# An antibody interface with THA_332

The target was the putative regulatory protein THA_332 from Thermosipho africanus.

Target sequence: MFGLINIGFGNVIAGDRIVAIVNPESAPLKRLKEDAKEEGKLIDATYGRKTRAILISDSNHIILSAIQPETIAQRFMQSFFEIEEQLDKIRRKG

Starting Fv, with heavy (HC) and light (LC) chains each numbered sequentially: VH: QVQLVQSGAEVKKPGASVKVSCKASGYTFTDYGMHWVRQAPGQGLEWMGYIYPKNGDTKYNEKFKGKATMTSDTSASTAYMELSSLRSDDTAVYYCARSQTLDDDDAYWGQGTTVTVSS VL: DIVMTQSPSTLSASVGDRVTITCKASQSVLNDLAWYQQKPGKAPKLLISDATKLQSGVPSRFSGSGSGTEFTLTISSLQPDDFATYFCQQDHDEDLTFGQGTKLEIK

The two are predicted to dock like this:
Amino acid sequence: MFGLINIGFGNVIAGDRIVAIVNPESAPLKRLKEDAKEEGKLIDATYGRKTRAILISDSNHIILSAIQPETIAQRFMQSFFEIEEQLDKIRRKG
Amino acid sequence: QVQLVQSGAEVKKPGASVKVSCKASGYTFTDYGMHWVRQAPGQGLEWMGYIYPKNGDTKYNEKFKGKATMTSDTSASTAYMELSSLRSDDTAVYYCARSQTLDDDDAYWGQGTTVTVSS
Amino acid sequence: DIVMTQSPSTLSASVGDRVTITCKASQSVLNDLAWYQQKPGKAPKLLISDATKLQSGVPSRFSGSGSGTEFTLTISSLQPDDFATYFCQQDHDEDLTFGQGTKLEIK
Repeated sequence: MFGLINIGFGNVIAGDRIVAIVNPESAPLKRLKEDAKEEGKLIDATYGRKTRAILISDSNHIILSAIQPETIAQRFMQSFFEIEEQLDKIRRKG
Repeated sequence: QVQLVQSGAEVKKPGASVKVSCKASGYTFTDYGMHWVRQAPGQGLEWMGYIYPKNGDTKYNEKFKGKATMTSDTSASTAYMELSSLRSDDTAVYYCARSQTLDDDDAYWGQGTTVTVSS
Repeated sequence: DIVMTQSPSTLSASVGDRVTITCKASQSVLNDLAWYQQKPGKAPKLLISDATKLQSGVPSRFSGSGSGTEFTLTISSLQPDDFATYFCQQDHDEDLTFGQGTKLEIK
């Protein structure tokens, strides 16, 4: 279970709705971006900065972030551990 | 060919304001963030902040909040940076710079605008 | 803020020398590190992005290395056109910071 994940410039995503985080250097990014834009499914969260990560949602939205894939993955893991800790506190009280 | 052309040198007195312009050409202005960087005489480079012309959002270096105001005019492909309440230590060269993006790995800088603040 | 510290502050060298300039970050910036060259009265010019990626039109005698907190710019055989000031710059978080600069002078 993941919460909201910060992807830069005050933008957050629903972590549970993300299926992949990919590196722009390893994909035909221009085609992917163009196709998503034509379908109205492109979310550009880079604010005109260098795209460092592409996130793919389970609704086939393409989300561009200026945050490194490694950093976003660390934020996913941190969100997971924080939620597990809160659930453990609730279980102890109940 | 990408070009950033800045407005000319300004001489100002303490307490005045100045607005520096940066006209962009050779690319889609709204696709790239525009940074402002200052360089005091004989000193290094200091990032002041940036604006994203597509929606006008800004991020300022905390040091320049309340001092600098960054705006853009997308119909004129021009970014602006205004300094208020000028002091002698605001004397510097001010650069605009376009960041790299997904589609273009190059960065481009304006020629610089010298702002001199003296009594 | 991520502090970028360059060394040396000034470097004297001769044409043909191999020179290195070091940049240290106060915390990891992964590979989000650029190198700029600046000549007097001119705007900075981007040489290296992503720590190691040589920009178009930049001579191959320039190279970048490093990741995390330590980075190096190397000029393998110094040419007369290379006497300038060099800056590292991180673009890892929302705020950019520059190193203080390294002035490369003719010996």

All structures and binding outcomes described here were predicted by computation, and none came from an assay.

## The light-chain loops and their heavy-chain neighbours

Round 1 combined HC D57V with LC E94D. HC D57 had lain against target Y47 and hydrogen-bonded to it, while LC E94 contacted target F9 and R49. The resulting design was predicted to bind more tightly than the start and became the reference. HC V57 still covered target Y47, LC D94 fitted against target G8 and F9, and neighbouring LC D93 gained a salt bridge to target R75. Either a nonpolar partner for the tyrosine or the shorter acid may have helped.

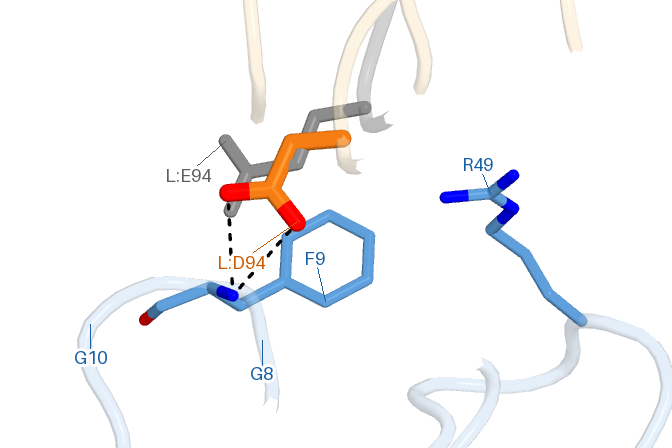
LC E94D beside target G8, F9, G10 and R49, with the old side chain gray, the new one orange and target residues blue. Only one of the repeated predictions is pictured each time, with dashes for its possible hydrogen bonds; a bond that most other predictions lack is treated as absent in the text.

Round 2 tested HC A107G/LC D94E, changing an alanine without steady target contact and the aspartate beside target G8 and F9. The prediction for this pair was roughly affinity-neutral, so the reference stood. LC E94 kept target F9, lost G8 and regained a backbone hydrogen bond to R49. Either acid seemed acceptable, which indirectly pointed to HC D57V for the earlier gain.

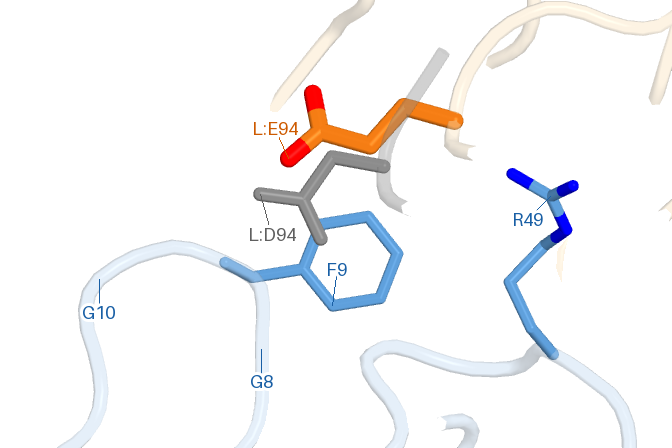
LC D94E beside target G8, F9, G10 and R49.

Round 3 introduced HC V57E/LC D32N. The valine had touched target Y47, and the aspartate had formed a salt bridge with target R52 and a hydrogen bond with Q68. The pair was likely a large setback and was discarded. HC E57 still met target Y47, but LC N32 lost target Q68 and held R52 without charge pairing. Both the weakened polar network and a charge beside the tyrosine were plausible costs.

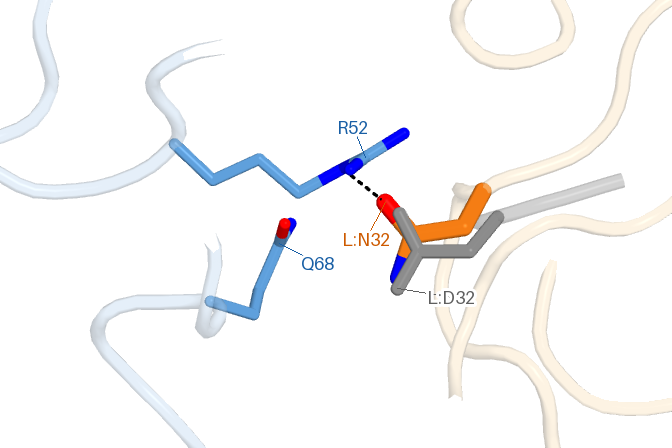
LC D32N beside target R52 and Q68.

Round 4 tried HC N55Y/LC D94Q. The asparagine had only grazed target Y47, while the aspartate rested on target G8 and F9. This design was modelled as a looser binder than the reference and was dropped. HC Y55 settled against target Y47, and LC Q94 kept target F9, but HC Y50 lost its packing against both. The new ring may merely have displaced a useful one.

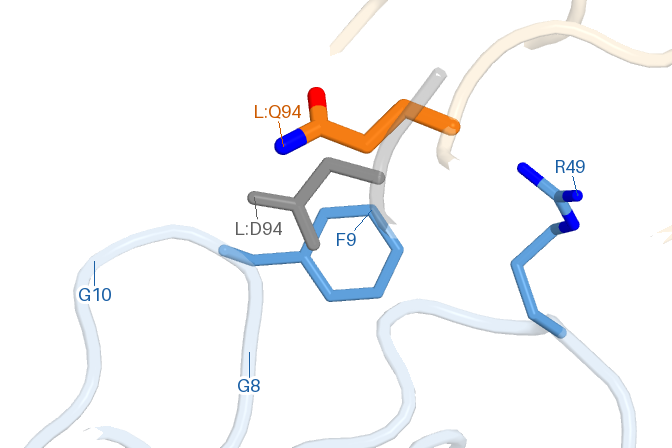
LC D94Q beside target G8, F9, G10 and R49.

Round 5 made HC Q100D/LC L30H. The glutamine had lightly contacted target R49 and K50, and the leucine had covered target Q68 and E70. The computed effect was strongly affinity-reducing, and neither substitution was kept. HC D100 met target K50 without a salt bridge, and LC H30 retained only target Q68. HC Y50 and V57 also lost packing with target Y47, suggesting a wider disturbance.

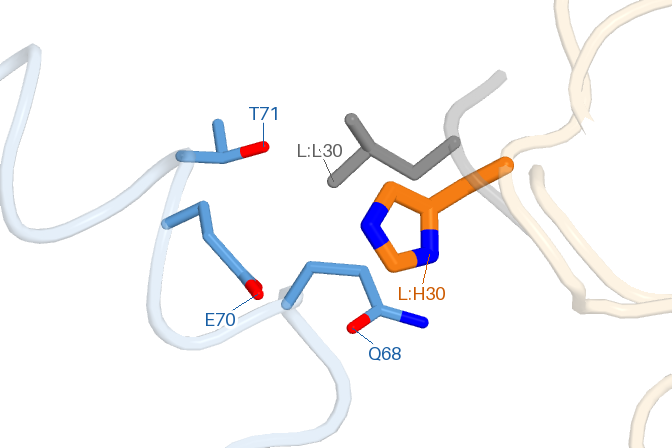
LC L30H beside target Q68, E70 and T71.

## The heavy-chain loops around target E25 and Y47

Round 6 examined HC D31T/L102R. The aspartate had brushed target G48, while the leucine lay against target P24, L29 and K50. The pair was likely an improvement and became the reference. HC T31 remained peripheral, but HC R102 formed a salt bridge with target E25 and a hydrogen bond to the target T51 backbone. These polar bonds offered the readiest explanation, although neither substitution was tested alone.

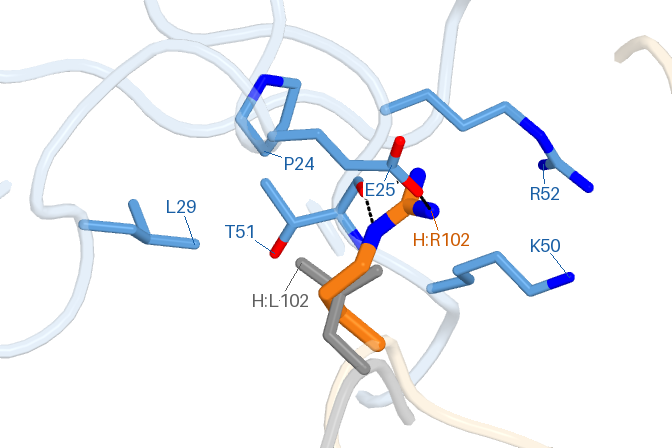
HC L102R among target P24, E25, L29, K50, T51 and R52.

Round 7 tested HC Y52N/T101S. The tyrosine had spanned target Y47 and G48, whereas the threonine only skimmed target G48 and K50. The resulting binder was predicted to be far looser than the reference and was set aside. HC N52 reached only target Y47, HC S101 stayed marginal, and HC Y50 lost its hydrogen bond to the target Y47 backbone. The missing ring had probably supported this loop of the target.

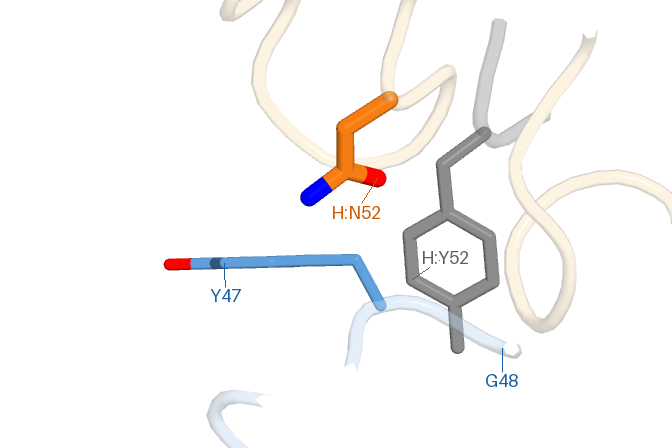
HC Y52N beside target Y47 and G48.

Round 8 introduced HC V57Y/T101W, replacing the valine on target Y47 and the threonine near target G48 and K50. The pair was computed to be about affinity-neutral, leaving the reference unchanged. HC Y57 reached target F9 as well as Y47, and HC W101 covered target G48, but HC R102 lost its bonds to target E25 and T51. Added packing may have offset the polar losses.

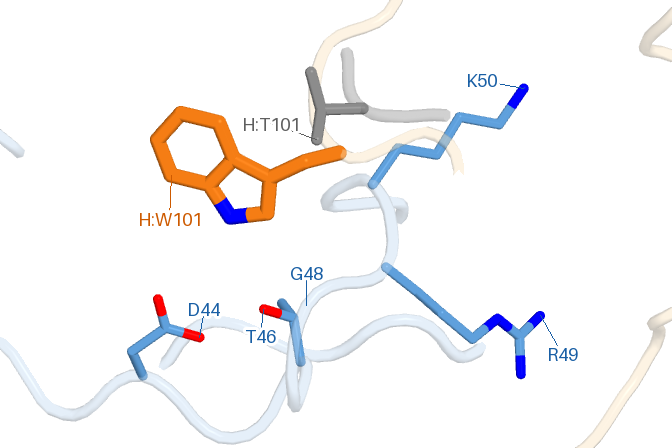
HC T101W beside target D44, T46, G48, R49 and K50.

Round 9 changed the same two residues, with the same starting contacts, through HC V57E/T101S. This was likely a setback and was not retained. HC E57 stayed on target Y47 and HC S101 grazed target K50, while HC S99 and Q100 lost hydrogen bonds to the target backbone. An acid again seemed a poor partner for the tyrosine, though serine might also have loosened its own loop.

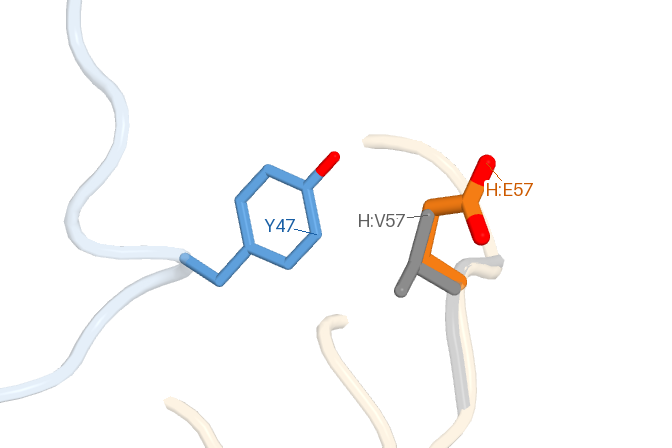
HC V57E beside target Y47.

Round 10 tried HC G33Y/K59L. The glycine had scarcely reached target G48, and the lysine had lain against target F9. The design was expected to bind far more loosely than the reference and was dropped. HC Y33 engaged target F9, Y47 and R49, but HC L59 made no steady contact, and HC Y50 and Y52 lost interactions. A bulky ring in place of glycine may have crowded its neighbours.

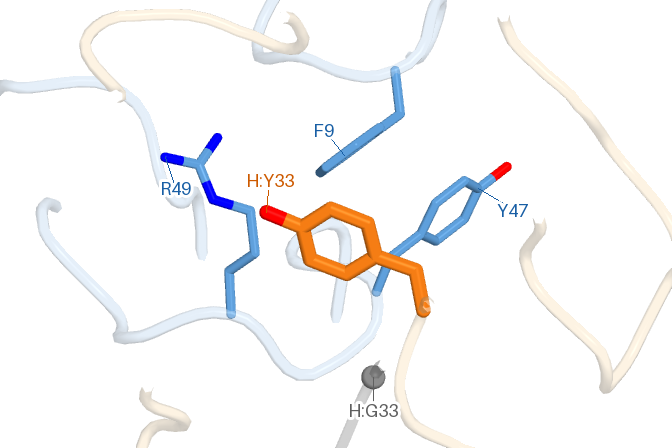
HC G33Y beside target F9, Y47 and R49.

## The flanks of the central target loop

Round 11 combined HC V57W with LC D93F. The valine had touched target Y47, and the aspartate had paired with target R75 while its backbone bonded to target R49. The predicted effect was slightly affinity-reducing, so the reference stood. HC W57 covered target F9 and Y47, while LC F93 kept only the backbone bond. Loss of the salt bridge may have outweighed the added aromatic contact.

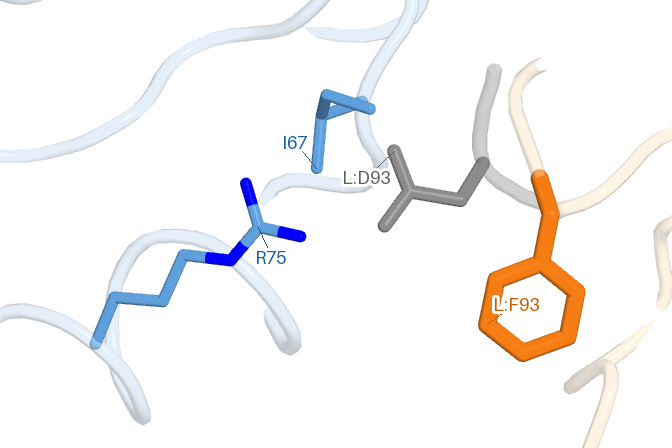
LC D93F beside target I67 and R75.

Round 12 made HC Y52D/R102F, replacing the ring over target Y47 and G48 and the arginine bonded to target E25 and T51. The pair was likely a major setback and was discarded. HC D52 kept only target Y47. HC F102 lay against target P24, K30, K33, T51 and I54, but this broad packing apparently could not replace the lost tyrosine and polar bonds.

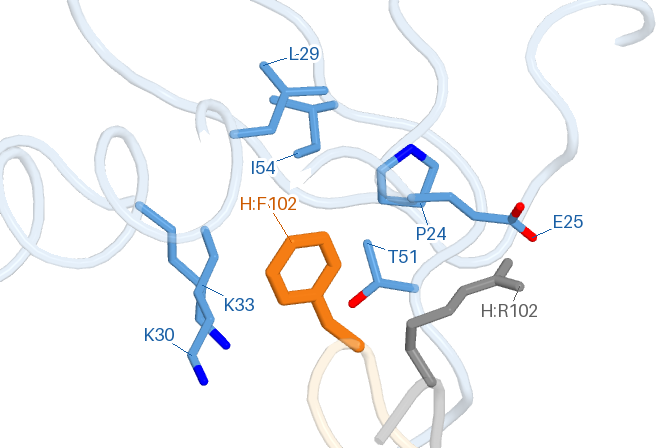
HC R102F among target P24, E25, K30, K33, T51 and I54.

Round 13 tested HC T31L/Y32F, at two residues that had only brushed target G48. The resulting design was predicted to bind slightly more tightly and became the reference. Both new residues remained just as peripheral, so the contacts did not explain the gain.

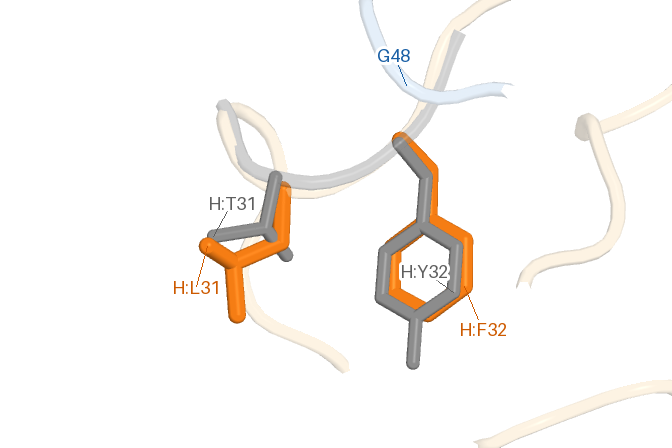
HC T31L/Y32F beside target G48.

Round 14 examined HC R102P/LC D94E. The arginine had engaged target P24, E25 and T51, and the aspartate target G8 and F9. The computed effect was strongly affinity-reducing, and the pair was rejected. HC P102 touched target L29, K50 and T51 without the former polar bonds, while LC E94 kept target F9. Because LC D94E had seemed tolerable in round 2, the rigid, uncharged proline was the likelier cause.

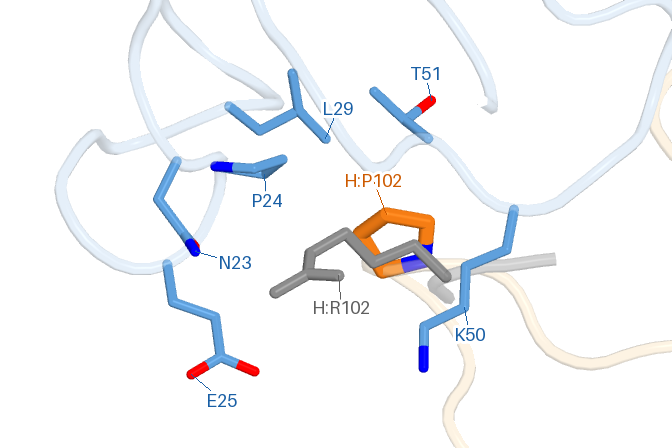
HC R102P among target P24, E25, L29, K50 and T51.

## The whole interface

The best design came from round 13 and carried HC D31L/Y32F/D57V/L102R with LC E94D. It was predicted to bind far better than the start, through a confidently modelled interface.

Final sequence: VH: QVQLVQSGAEVKKPGASVKVSCKASGYTFTLFGMHWVRQAPGQGLEWMGYIYPKNGVTKYNEKFKGKATMTSDTSASTAYMELSSLRSDDTAVYYCARSQTRDDDDAYWGQGTTVTVSS VL: DIVMTQSPSTLSASVGDRVTITCKASQSVLNDLAWYQQKPGKAPKLLISDATKLQSGVPSRFSGSGSGTEFTLTISSLQPDDFATYFCQQDHDDDLTFGQGTKLEIK

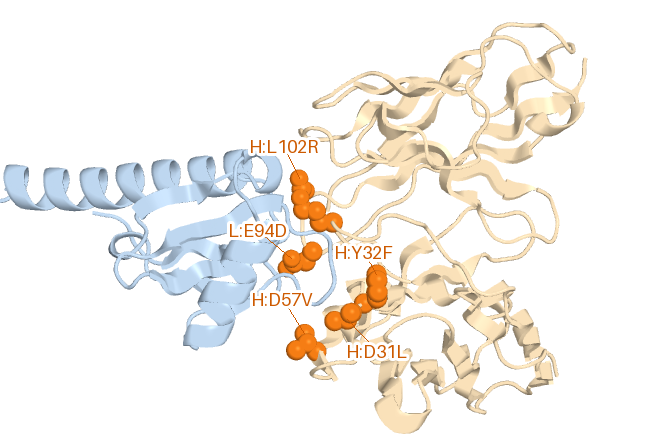
The final complex, with the target pale blue, the binder pale orange and side chains that differ from the start shown as orange spheres.

The predictions favored light-chain acids facing the target's basic residues: LC D32 and D91 at target R52, LC D91 also at R49, LC D50 at K50 and LC D93 at R75. Either acid appeared to serve at LC 94, and LC L30 covered target Q68 and E70. Around target F9 and Y47, the preferred arrangement was aromatic HC Y50 and Y52, supported by HC K59 and an uncharged residue at HC 57, where valine sufficed. Arginine suited HC 102, reaching target E25 and the T51 backbone.

Although substitutions were always tested in pairs, the predictions argued against neutralizing LC D32, removing the HC Y52 ring, replacing HC R102 with a nonpolar residue, or placing an acid at HC 57. They also disfavored designs with extra rings at HC 33 or 55, where new contacts came at the expense of established ones.